User: A phenylalanine on one of the target's strands sits beneath a cluster of binder side chains. The target is an outer membrane protein beta-barrel domain-containing protein from Sphingobacterium, and the design is a 67-residue minibinder.

Target: MKYFFSALLLVFAAQLFAQQKTNQTKHLPFETIYFAGVQFNNASNLNRILKDYDSGKVPGFGWNAGAGLAYRIKQTLIGVNFSLSTSSKNDNTMNTGDFTVYVSTNAIHTGRLIFSPQLGVGTQSATFTVQKKNLNGKFEDFLTTQSNQTKLEHDAAIVDLSVTLKTSNSERTSFRPECRIGYKSSIAQNEWKVVNAAVSNVTKDRLGHFYVQLAWGIGR

Starting binder: MLEQIRRNVREARRLARKGGPKGIAAAHFILYYAAYLFAKHPQHHDDDDDEVREILREIVDVQRELA

Predicted structure:
């Protein structure tokens, strides 16, 4: 996992320089968008169980990054996004990946600002790693206890609702930073499953993420 | 799962080399979906596994070709 973000960053940098050259010499009907930001996670049912067993919480704050492709038809954008996130607190971690298809419009503006609402649907996979704290202090029990980590997975169809804030002078540059604010949520309550185990009684959650991102398009 | 990811990355490379606006767009779609599949199963990805490293390198190579 750790080298995956580094490889993505190198790919994003190379894509940025190459797309600037491509767009100077030909017009493409689409643009590549990169984004990175912060998010706030909500897993209320899992957090309730974790509290009951003194096992911490799903980390509430995390980081995200991703890339997407947009195809423009007048003021309408249709596209896809791939996004990753990681959140850590008190030895608990949550990692997510999602892939969405979206529609957006640039038709709403006030003065220099363009407000682009965006609606997407897709799929998300989340992995939550929790540290067990139920050690009884005896060496024999320590040696016979299973791993102090438990991994849970949550796979769901998601909806992604956001607004992107742009400036109206973006037509003058090929690099156009934008601010994106949104919320991703599982469409239904989906089960948390223990990895590599057949365990009953794990709860269901509607996993949610409020996020704020900087986004930048390449080639328009 | 790794075989599915490899097939998708190679299809993205084929479409990228075929070219054209539709080919390049389809290559991005398939490549980003392959990256999602790669990220979806982090418990099966070991940084020391040569197969995993090769797939990541292929993803990076195709992204560079699309540049």

How do they meet?

Reply: That phenylalanine is target F82, covered by Y32, A35, Y36 and A39 of the binder's second helix. The third helix reaches toward the target's N-terminal helix. All structures here, and all verdicts on whether a change helps binding, are computed rather than measured. Each round starts from the incumbent, the best design so far.

User: Is binding worse or better with P21L and D47N?

Reply: Worse, by prediction. Binder P21 rests against target P29, while loop residue D47 only grazes target K2. The variant has no reliable pose, so neither change can be singled out.

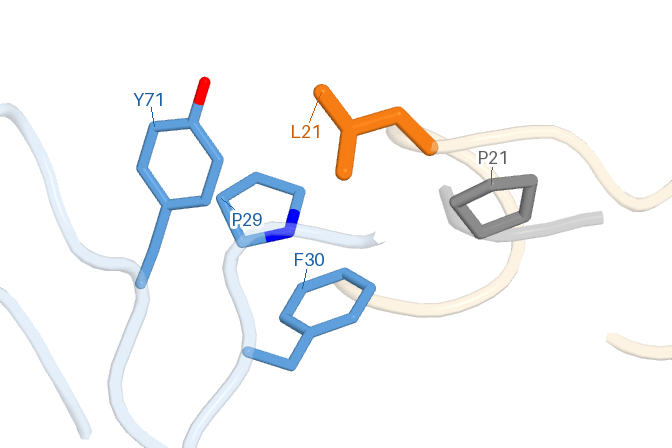
P21L near target P29, F30 and Y71, with the old side chain gray, the new one orange and target residues blue. Each close-up shows one of several predicted models, with close polar atoms joined by dashes; the description keeps to bonds found in a majority of the models.

User: Is binding impaired by A39M?

Reply: Yes, it is predicted to be impaired. Binder A39 lies against target F82, and with methionine the binder cannot be placed confidently. A long side chain may not fit where a methyl group does.

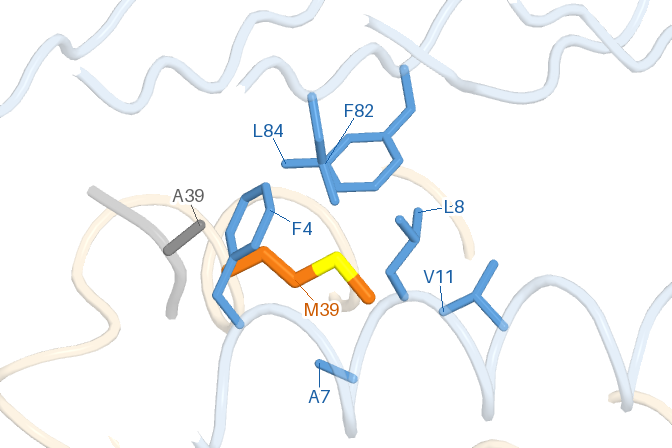
A39M among target F4, L8, F82 and L84.

User: Do F38M and K40E do anything to binding at all?

Reply: Yes, they greatly weaken predicted binding. On the second helix, F38 has no consistent partner and K40 touches target S125. The variant finds no convincing pose. Glutamate might be repelled by nearby target D155, but its effect is not isolated.

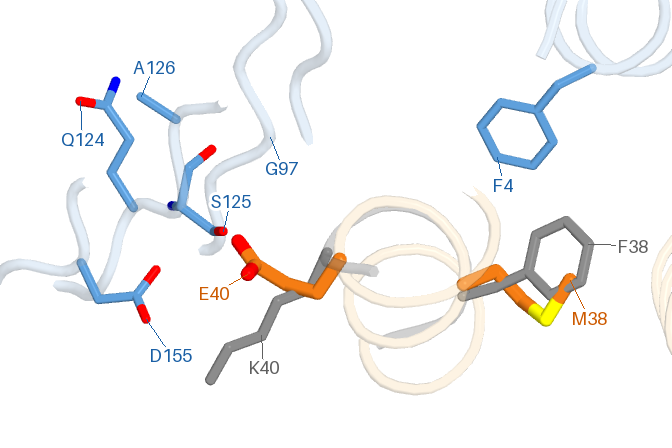
K40E and F38M laid onto the earlier design's pose, with target F4, S125 and D155.

User: Is binding worse or better with P21K and Y32F?

Reply: It is computed to be worse. Binder P21 meets target P29, and Y32 covers target A67, G68 and F82. The changes add a charge and remove a hydroxyl, but without a dependable new pose, the contacts cannot say which matters.

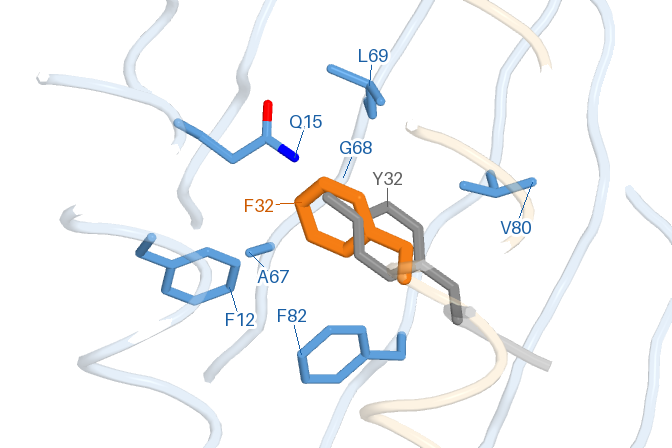
Y32F beside target A67, G68 and F82.

User: Is binding impaired by F29I?

Reply: Not at all; predicted binding is greatly enhanced, and this becomes the incumbent. Binder F29 presses on target V80 and F99, whereas I29 meets target L69 in a shifted pose. The compact, beta-branched side chain may let the second helix settle better against the strands.

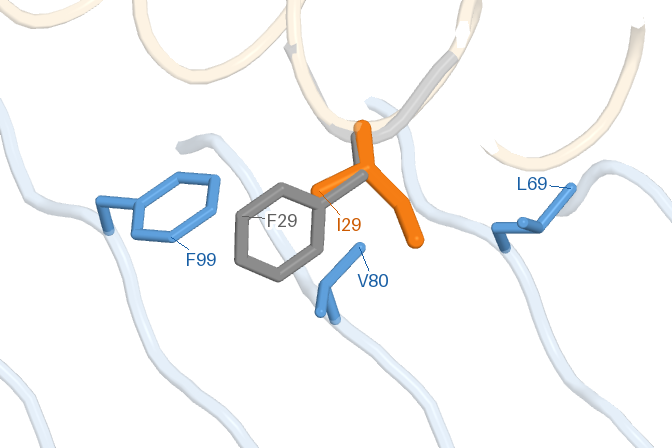
F29I with target L69, V80 and F99.

User: Do A25Y and Q63M do anything to binding?

Reply: Yes, they weaken it sharply in the model. Binder A25 touches target F30, and tyrosine also reaches L69 and Y71. On the third helix, Q63M trades a hydrogen bond to target Y34 for packing against L10, A14 and F17. The pose moves and binder I29 loses target L69, so the added hydrophobic contacts may come at the expense of the overall fit.

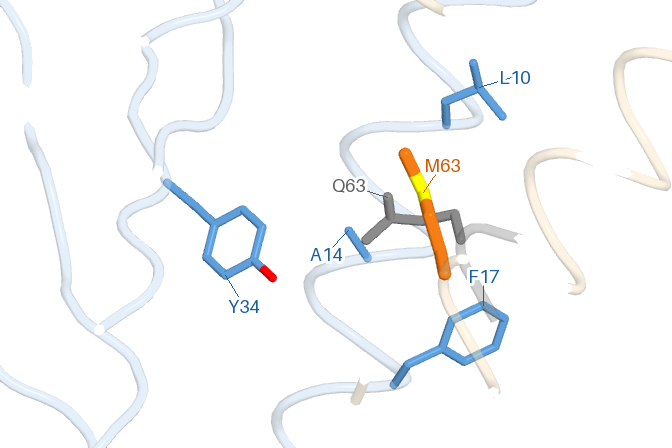
Q63M with target L10, A14, F17 and Y34.

User: Is binding worse or better with I29L?

Reply: It is expected to be far worse. Binder I29 leans on target L69, while leucine yields no trustworthy pose. The two are isomers, which points to shape: isoleucine branches next to the backbone, whereas leucine and the original phenylalanine branch farther out.

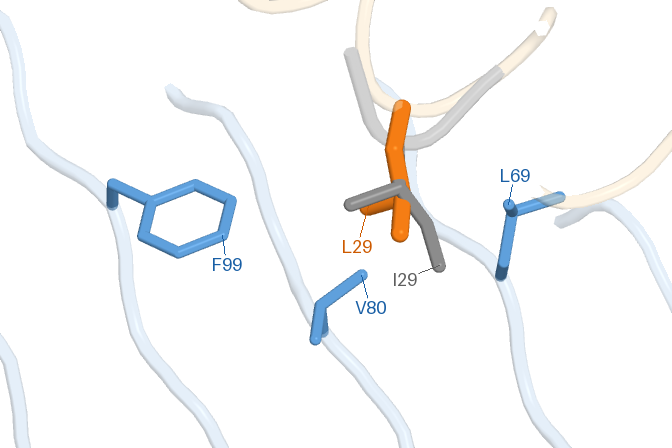
I29L with target L69, V80 and F99.

User: Is binding impaired by Y33L?

Reply: Yes, modelled binding is impaired. Both side chains reach from the second helix to target F99, so the contacts alone don't explain it. An aromatic ring may simply cover that phenylalanine better.

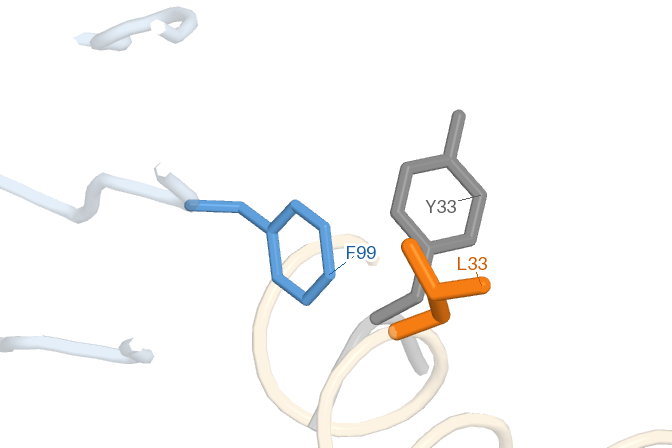
Y33L beside target F99.

User: Does L56F do anything to binding at all?

Reply: Yes, it strengthens predicted binding and joins F29I in the incumbent. Going into this round, binder L56 has no lasting contact. Phenylalanine reaches F4, A7 and L8 on the target's N-terminal helix, a hydrophobic patch that plausibly suits a broad ring. Binder Y32 and Q63 also gain target F12, and binder R53 gains target F4.

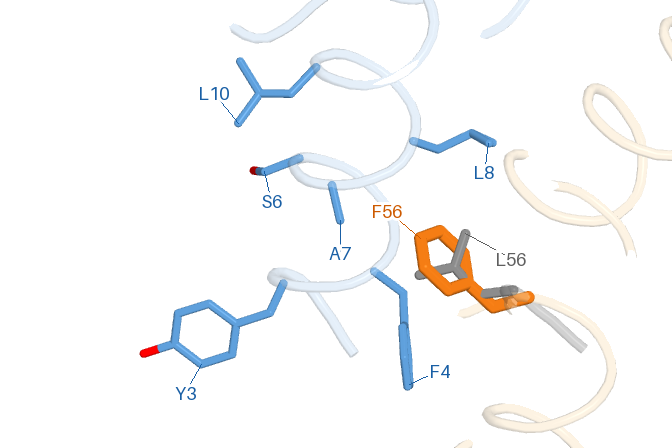
L56F with target F4, A7 and L8.

User: Is binding worse or better with Q63H?

Reply: Worse, in the prediction. Histidine keeps the hydrogen bond to target Y34 but lies against L10, A14 and Y34 instead of F12. Binder H28 exchanges target T32 for F30, while binder Y32 and A39 lose target F12 and F5, respectively. Keeping the hydrogen bond is apparently not enough when the surrounding packing changes.

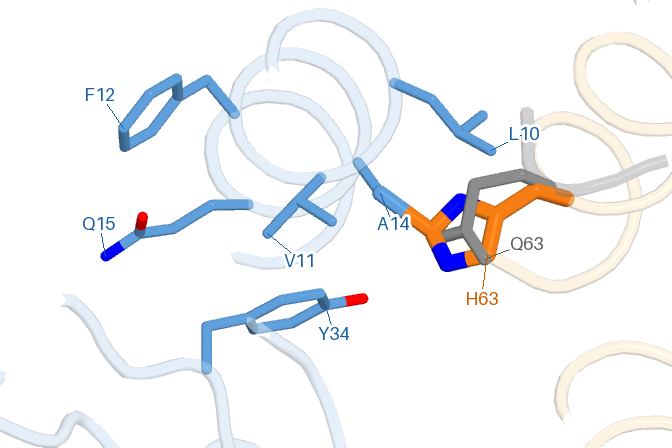
Q63H with target L10, F12, A14 and Y34.

User: Is binding impaired by V60I?

Reply: No, it is predicted to be roughly preserved, and the incumbent keeps valine. On the third helix, V60 just brushes target V11, and isoleucine makes fuller contact. One extra carbon seems to add too little to matter.

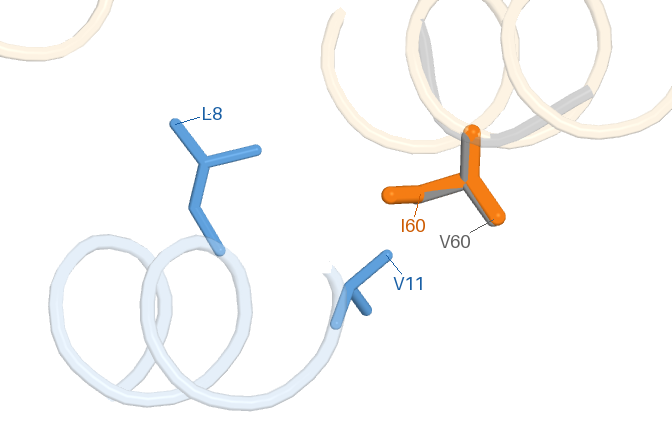
V60I near target L8 and V11.

User: Does F38Y do anything to binding?

Reply: Yes, it weakens computed binding. Binder F38 now rests on target F4, but tyrosine holds no stable contact. The pose shifts, and binder Y32, A39 and V52 lose target F12, F5 and F4, respectively. A hydroxyl may be costly to bury in such oily surroundings.

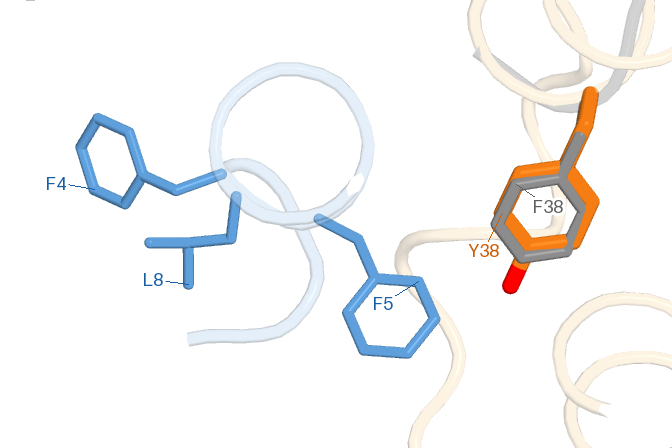
F38Y near target F4, F5 and L8.

User: Is binding worse or better with Y32D?

Reply: Far worse, as modelled. Binder Y32 spans target F12, A67, G68, F82 and F99, and aspartate leaves no credible pose. The small alanine and glycine probably create a hollow that a ring can fill and a short, charged side chain cannot.

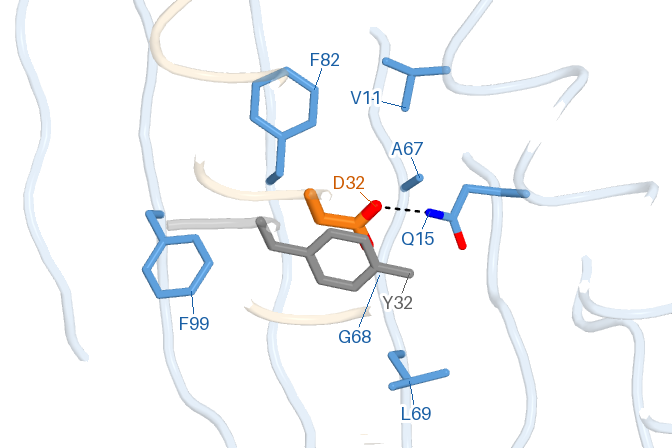
Y32D with target A67, G68, F82 and F99.

User: Is binding impaired by K40R and H44R?

Reply: Not at all; it is predicted to be enhanced, and both enter the incumbent. Binder R40 touches target S125, as lysine does. H44 has no regular partner, but R44 forms salt bridges with target E153 and D155 and lies against E153 and V195. It also hydrogen-bonds to target S125, T127 and the backbone of A126, with a further backbone hydrogen bond to N196.

Elsewhere, binder I24, Y36 and Q43 gain target L28, S125 and F5, respectively. Arginine's reach and charge look well matched to the acidic, polar patch, though the gain belongs to the pair because neither change appears alone.

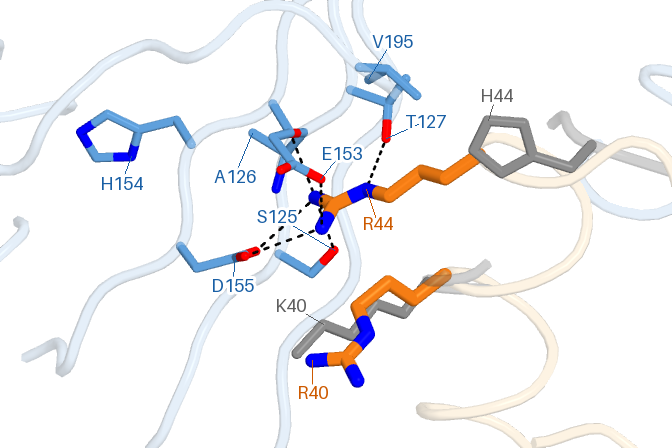
H44R and K40R, with the old binder laid onto the new pose, near target S125, T127, E153 and D155.

User: Does F56L do anything to binding at all?

Reply: Yes, it weakens predicted binding, so F56 stays. Leucine retains target F4 and L8 but gives up A7 and V11. The contacts just gained by binder I24, Y36 and Q43 disappear, and Q43 meets target M1 instead. This reversal again suggests that the larger ring covers the target helix better.

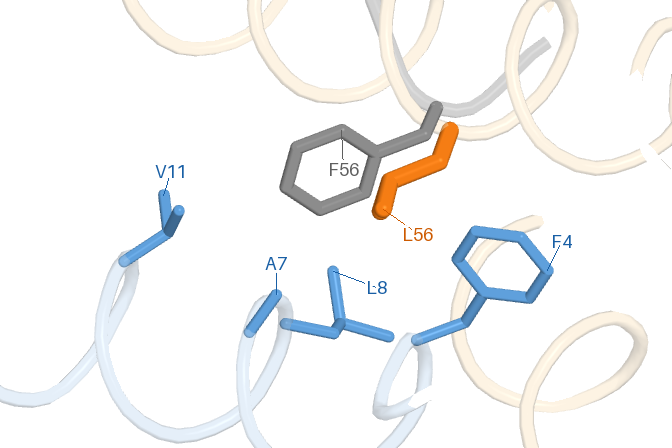
F56L with target F4, A7, L8 and V11.

User: Which design comes out best overall?

Reply: The one carrying F29I, K40R, H44R and L56F. It is predicted to bind far better than the start, with a confidently modelled interface.

Final binder: MLEQIRRNVREARRLARKGGPKGIAAAHIILYYAAYLFARHPQRHDDDDDEVREIFREIVDVQRELA

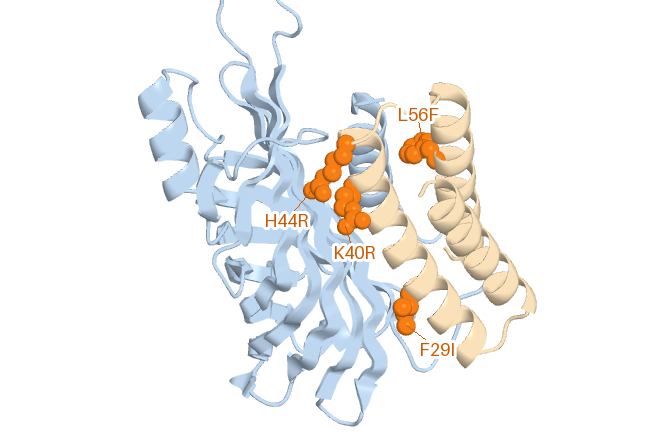
The whole final complex, with the target pale blue, the binder pale orange and side chains that differ from the start as orange spheres.

User: What does this target want from a binder?

Reply: The predictions favor an aromatic center on the second helix. Binder Y32, Y33 and Y36 cover the region around target F82 and F99, with Y36 hydrogen-bonding to target T123. Binder P21, I24, A25 and H28 extend the interface around target F30. Isoleucine is preferred at binder position 29, perhaps for how it seats the helix, since it has no steady target contact in the final model.

Facing the target's N-terminal helix, they favor phenylalanine at binder positions 38 and 56, with valine or isoleucine at 60. Glutamine at 63 links that helix to target Y34. Arginines at binder positions 40 and 44 together suit the patch around target S125, E153 and D155.

In the binder, they argue against leucine at 29, 33 or 56, phenylalanine at 29, aspartate at 32, tyrosine at 38, methionine at 39 and histidine at 63. Replacing P21, enlarging A25 and making position 40 acidic also look unpromising, though that evidence comes only from paired changes.